# Designing a minibinder for a Peptoniphilus PF11148 family protein

The target is a PF11148 family protein from Peptoniphilus, possibly a single domain of it: MITKRSVRFRLKDETAKVFSVTFDNPKEDIKQADIAAFNSFVMENDIFRPYGAKVASLVGAELVTVTRTDIK

The starting minibinder: ESILDKLKKVLEKFISDSDLSEEVKEEAKEALDFIEKAEKKEGYSLSEKEIIELQVLVLDLYAKSFGAEQVYEGNKGIDVETVKNFIKSKLKQ

All structures and binding effects described here come from computation rather than measurement.

## 1. What if the binder has aspartate in place of Lys6, methionine in place of Leu7 and glutamine in place of Leu59?

Predicted affinity is far lower, and no reliable pose emerges. In the starting design, which remains the reference, Lys6 forms a salt bridge with target Asp46, Leu7 touches target Ile47, and Leu59 meets target Val21 and Phe48. Reversing a charge and putting an amide against hydrophobic residues could both hurt.

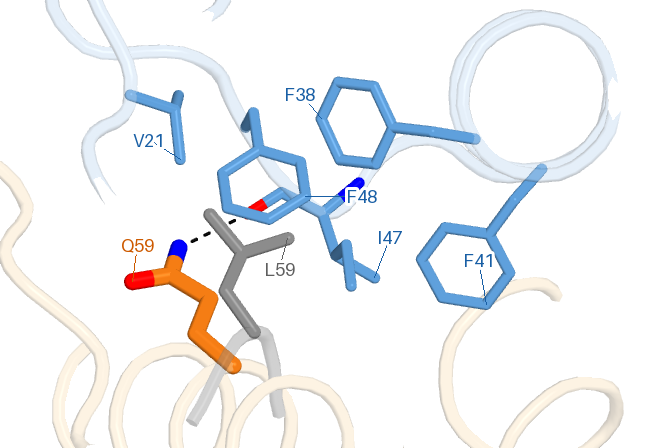
Glutamine in place of Leu59 near target Val21 and Phe48, with the old side chain gray, the new one orange and target residues blue. These views use one predicted model apiece and draw its polar contacts as dashes; only those that persist from model to model count as bonds in the text.

## 2. What about valine in place of Ile3, glycine in place of Leu59 and tryptophan in place of Tyr62?

This variant is computed to be strongly unfavorable, with no dependable binding mode. Ile3 normally touches target Ile47, and Tyr62 lies against target Phe23, Phe38 and Phe41. Glycine may leave a cavity and tryptophan may crowd the rings, but their effects cannot be separated.

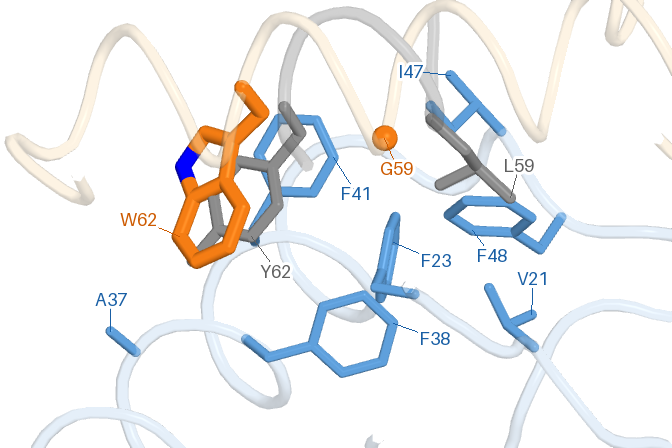
Tryptophan in place of Tyr62 and glycine in place of Leu59, with target Phe23, Phe38, Phe41 and Phe48.

## 3. How do leucine in place of Ile3, methionine in place of Leu59 and phenylalanine in place of Asn75 fare?

Predicted affinity is higher, and this variant becomes the reference. Leu3 still touches target Ile47. Flexible Met59, in the third helix, adds target Phe23 and Phe38 to leucine's partners. Loop residue Asn75 had no lasting contact, whereas Phe75 reaches target Phe19 and Pro50. Broader hydrophobic coverage plausibly explains the joint gain.

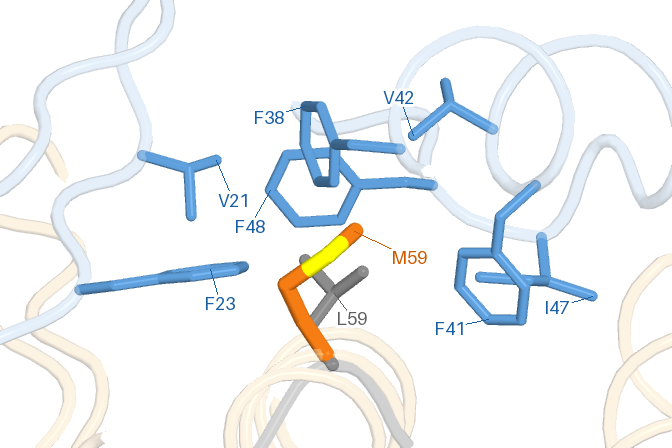
Methionine in place of Leu59 among target Val21, Phe23, Phe38 and Phe48.

## 4. What does tyrosine in place of Lys6 do?

It is predicted to destabilize the complex severely, leaving no trustworthy pose. Lysine, in the first helix, pairs with target Asp46 despite the nearby positive charge of target Arg49. Tyrosine cannot make that salt bridge, and its ring may also fit poorly.

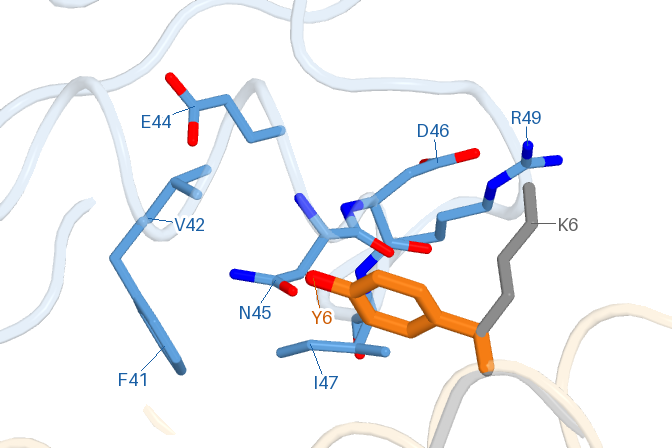
Tyrosine in place of Lys6, laid onto the earlier design's pose, near target Asp46 and Arg49.

## 5. What follows from methionine in place of Tyr62, proline in place of Tyr72 and aspartate in place of Glu73?

The variant is inferior by the score and is set aside. Met62 stays against target Phe38 and Phe41 but loses target Phe23 and tyrosine's hydrogen bonds to the backbone of target Ala37 and Phe38. Pro72, which has no amide hydrogen, loses the backbone bond to target Thr22. Position 73 hardly engages the target either way, so the missing bonds are likelier causes.

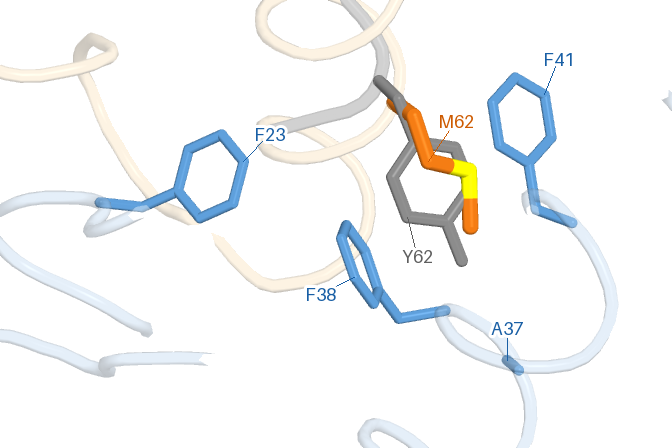
Methionine in place of Tyr62 beside target Phe23, Ala37, Phe38 and Phe41.

## 6. What happens with arginine in place of Lys13, aspartate in place of Glu69 and isoleucine in place of Val71?

The combination is predicted to be beneficial and becomes the reference. Arg13 preserves the hydrogen bond to target Asn45, and Asp69 those to target Asp24 and Asn25. The larger Ile71 adds target Val21 to its contact with target Phe23, which may account for the gain.

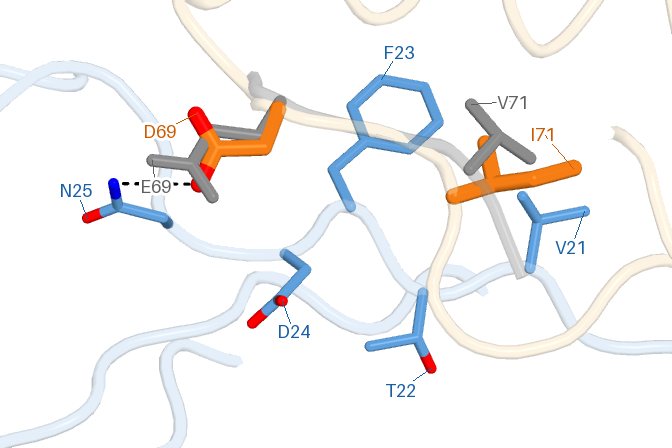
Aspartate in place of Glu69 and isoleucine in place of Val71, along target Val21 to Asn25.

## 7. What comes of leucine in place of Gln55, arginine in place of Tyr62 and alanine in place of Asp69?

Predicted affinity falls sharply, and the binder finds no convincing pose. Leucine cannot reproduce Gln55's hydrogen bond to the backbone of target Arg49, and alanine has no polar group for target Asn25. Arginine brings a charge to the target's phenylalanine cluster. Any of these could contribute.

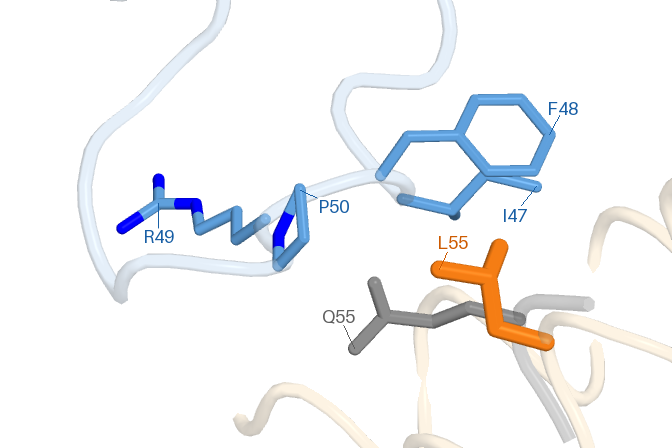
Leucine in place of Gln55, laid onto the earlier design's pose, near target Ile47, Phe48 and Arg49.

## 8. How does the binder respond to lysine in place of Ala63, serine in place of Asp69 and valine in place of Gln70?

The result is far inferior by the score. Ser69 loses target Asn25, and Val70 trades a backbone bond with target Asp24 for contact with target Phe23. The backbone bond to target Thr22 moves from binder residue 72 to 71, suggesting that the loop has slipped along the target's strand. Lys63 also brings bulk and charge against target Phe23.

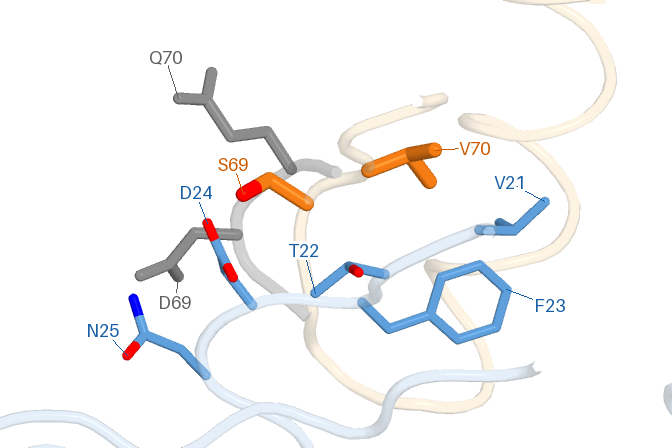
Serine in place of Asp69 and valine in place of Gln70, along target Val21 to Asn25.

## 9. What is the effect of glycine in place of Val58?

It is predicted to be strongly deleterious. Valine rests against target Ile47, while glycine only grazes target Phe48. The replacement probably leaves a hydrophobic gap and may loosen the binder's third helix.

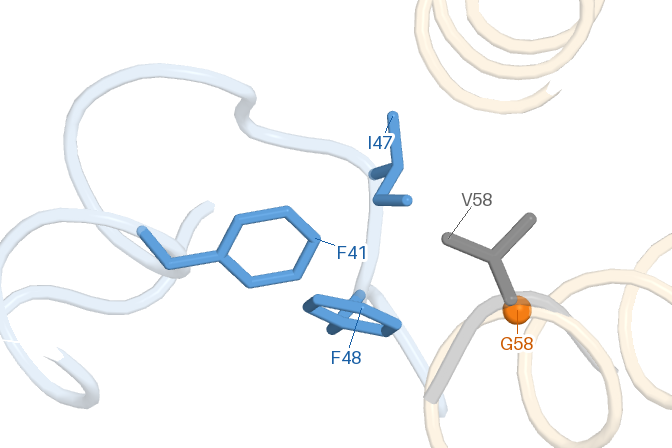
Glycine in place of Val58 near target Phe41, Ile47 and Phe48.

## 10. What about asparagine in place of Lys6, tryptophan in place of Leu7 and tyrosine in place of Met59?

Together they are computed to be highly unfavorable, and the pose becomes uncertain. Asparagine removes the charge that pairs with target Asp46. The two large rings may not fit where Leu7 meets target Ile47 and Met59 nestles among the target's phenylalanines.

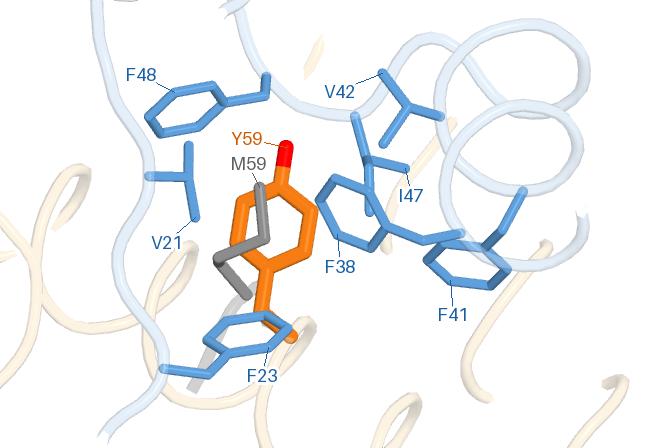
Tyrosine in place of Met59 among target Val21, Phe23, Phe38 and Phe48.

## 11. What does aspartate in place of Tyr72 do?

It is predicted to stabilize the complex and is carried into the reference. Both residues touch target Thr22 and bond to it through the backbone, so the ring appears dispensable. Elsewhere, Leu3 gains contact with target Arg49, and Tyr62 bonds to the backbone of target Ala37. The local contacts do not explain the gain.

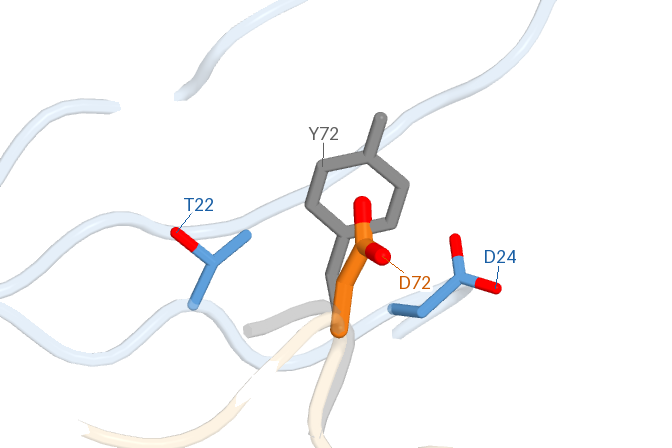
Aspartate in place of Tyr72 beside target Thr22 and Asp24.

## 12. What if there is isoleucine in place of Met59, isoleucine in place of Ala68 and tyrosine in place of Asp72?

Predicted affinity is much lower. Ile59, shorter and branched near the backbone, no longer reaches target Phe38. Ile68 adds contact with target Pro26, but that does not rescue the variant. Tyr72 undoes the preceding favorable replacement, so it may share responsibility.

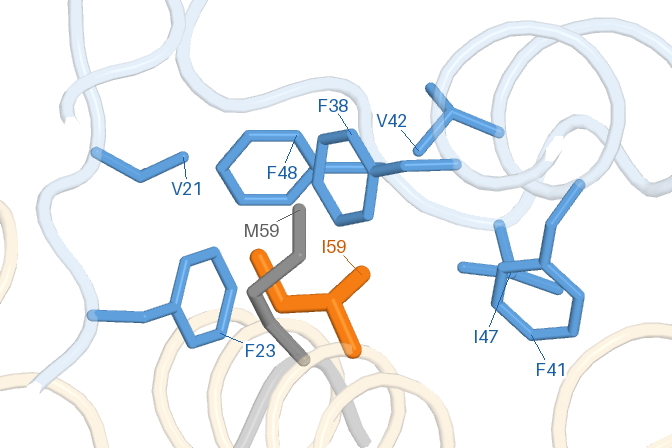
Isoleucine in place of Met59 among target Val21, Phe23, Phe38 and Phe48.

## 13. How do glycine in place of Ala63, glutamate in place of Ser65 and leucine in place of Lys76 fare?

This variant is superior by the score and becomes the reference. Leu76 gives up lysine's hydrogen bond to target Pro50 and contact with target Tyr51, settling against target Phe48 and Pro50. Gly63 only brushes target Phe23, and position 65 stays peripheral. Met59 shifts from target Phe23 toward target Val42 and Ile47. A closer hydrophobic fit is a plausible explanation.

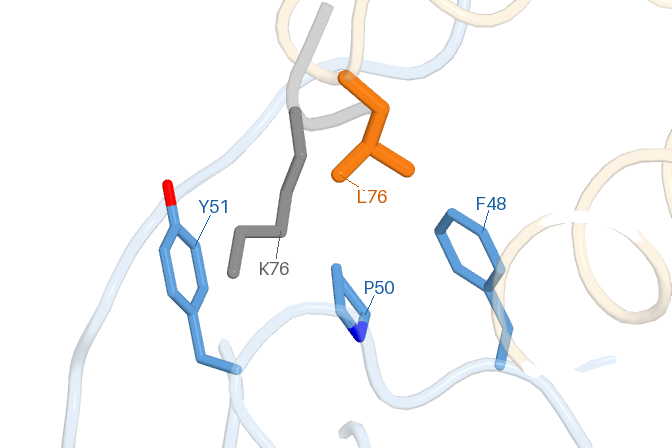
Leucine in place of Lys76 with target Phe48, Pro50 and Tyr51.

## 14. What follows from tyrosine in place of Lys6, methionine in place of Ala68 and valine in place of Leu76?

The set is predicted to be severely deleterious, with no credible pose. Tyr6 did this alone in variant 4 and may suffice here. That leaves little to conclude about enlarging Ala68 against target Phe23 or shortening Leu76 against target Phe48.

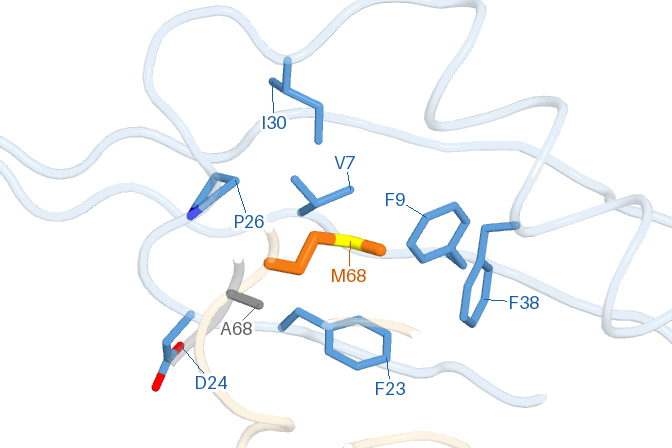
Methionine in place of Ala68 near target Phe23, Pro26 and Ile30.

## 15. What happens with histidine in place of Arg13?

Predicted affinity is lower, so arginine stays. Both lysine and arginine donate a hydrogen bond to target Asn45 from the first helix. Histidine makes no persistent contact, probably because it is too short.

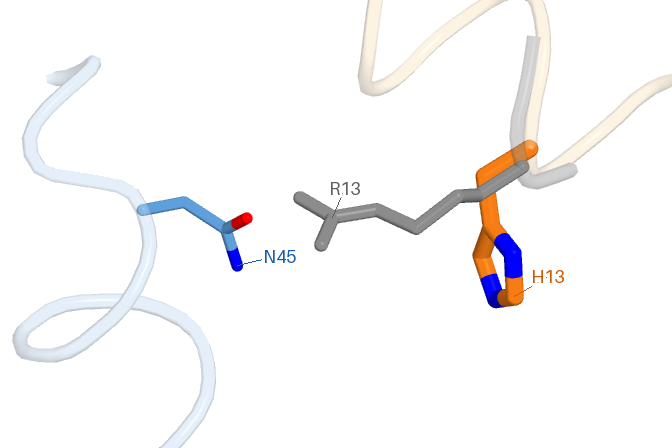
Histidine in place of Arg13 near target Asn45.

## 16. What comes of phenylalanine in place of Val10, leucine in place of Val58 and glutamate in place of Asp60?

They are predicted to destabilize the complex greatly. Phe10 keeps valine's partners, target Phe41, Asn45 and Ile47, while Leu58 adds target Phe48 and position 60 remains marginal. However, Phe14 loses target Phe41 and Met59 loses target Val42, suggesting that the added bulk displaces neighbors.

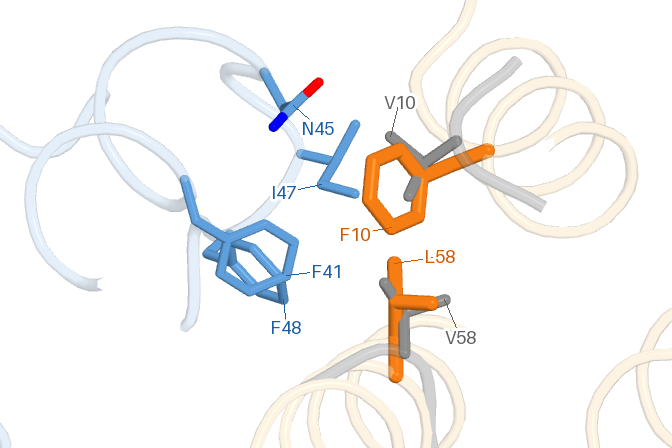
Phenylalanine in place of Val10 and leucine in place of Val58, with target Phe41, Asn45, Ile47 and Phe48.

## 17. What is the effect of tyrosine in place of Leu3?

It is computed to be very unfavorable. Tyrosine keeps contact with target Ile47 and adds a hydrogen bond to its backbone. Yet Leu7 loses that residue, and Lys6 sits less closely against target Asp46. The ring may push the first helix out of position.

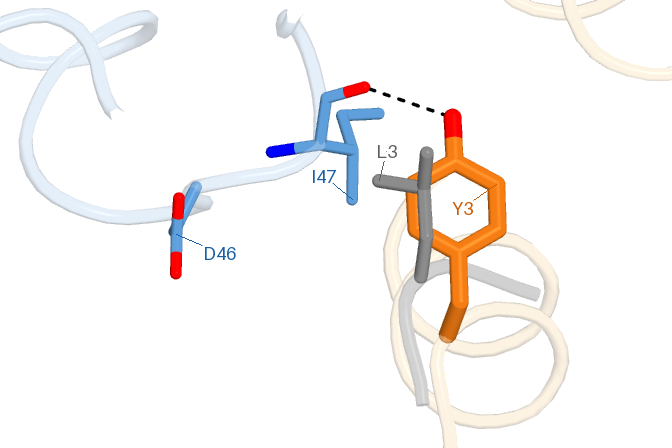
Tyrosine in place of Leu3 beside target Asp46 and Ile47.

## 18. What does leucine in place of Gly63 do?

Predicted affinity drops steeply. Leucine reaches target Phe9, Phe23 and Phe38, but Met59 loses target Val42 and Ile47, and Phe66 loses target Val7. It seems to act as a wedge, consistent with glycine and alanine being tolerated here and lysine appearing in a much poorer variant.

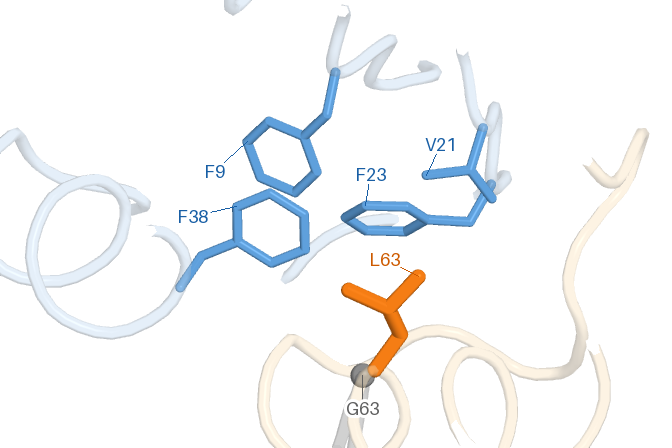
Leucine in place of Gly63 among target Phe9, Val21, Phe23 and Phe38.

## What does this target want from a binder?

The best design is variant 13, which also carries the replacements from variants 3, 6 and 11. Its predicted affinity is far higher than the starting design's, and its modelled interface is confident.

Its sequence: ESLLDKLKKVLERFISDSDLSEEVKEEAKEALDFIEKAEKKEGYSLSEKEIIELQVLVMDLYGKEFGADQIDEGFLGIDVETVKNFIKSKLKQ

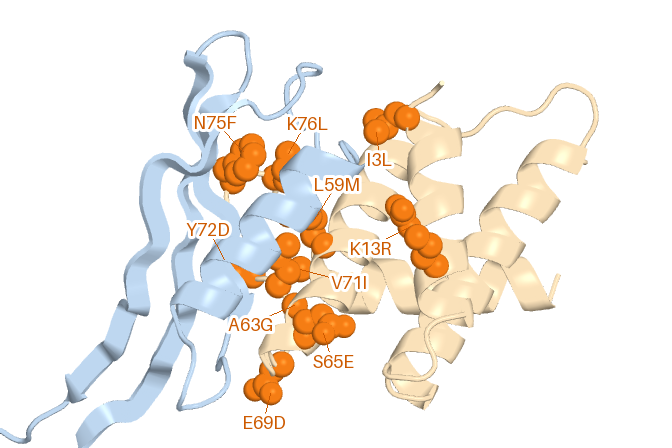
The final complex, with the target pale blue, the binder pale orange and side chains that differ from the start as orange spheres.

The predictions favor a closely fitted hydrophobic center. Binder Leu3, Leu7, Val10 and Val58 surround target Ile47 with modest aliphatic side chains. Flexible Met59 spans target Val21, Phe38 and Phe48, while aromatic Phe14, Tyr62 and Phe66 cover the patch formed by target Phe9, Phe23, Phe38 and Phe41. Ile71, Phe75 and Leu76 extend this coverage, though each arrived alongside other replacements.

Around that center, the predictions favor a positive Lys6 for target Asp46, a long hydrogen-bond donor at position 13 for target Asn45, and Gln55 and Tyr62 for bonds to the target's backbone. Binder residues 69, 70 and 72 pair through their backbone with target Asp24 and Thr22, with aspartate preferred over tyrosine at 72.

The clearest things to avoid are tyrosine at 3 or 6, histidine at 13, glycine at 58 and bulk at 63. In these models, a new contact is a poor bargain when it dislodges its neighbors.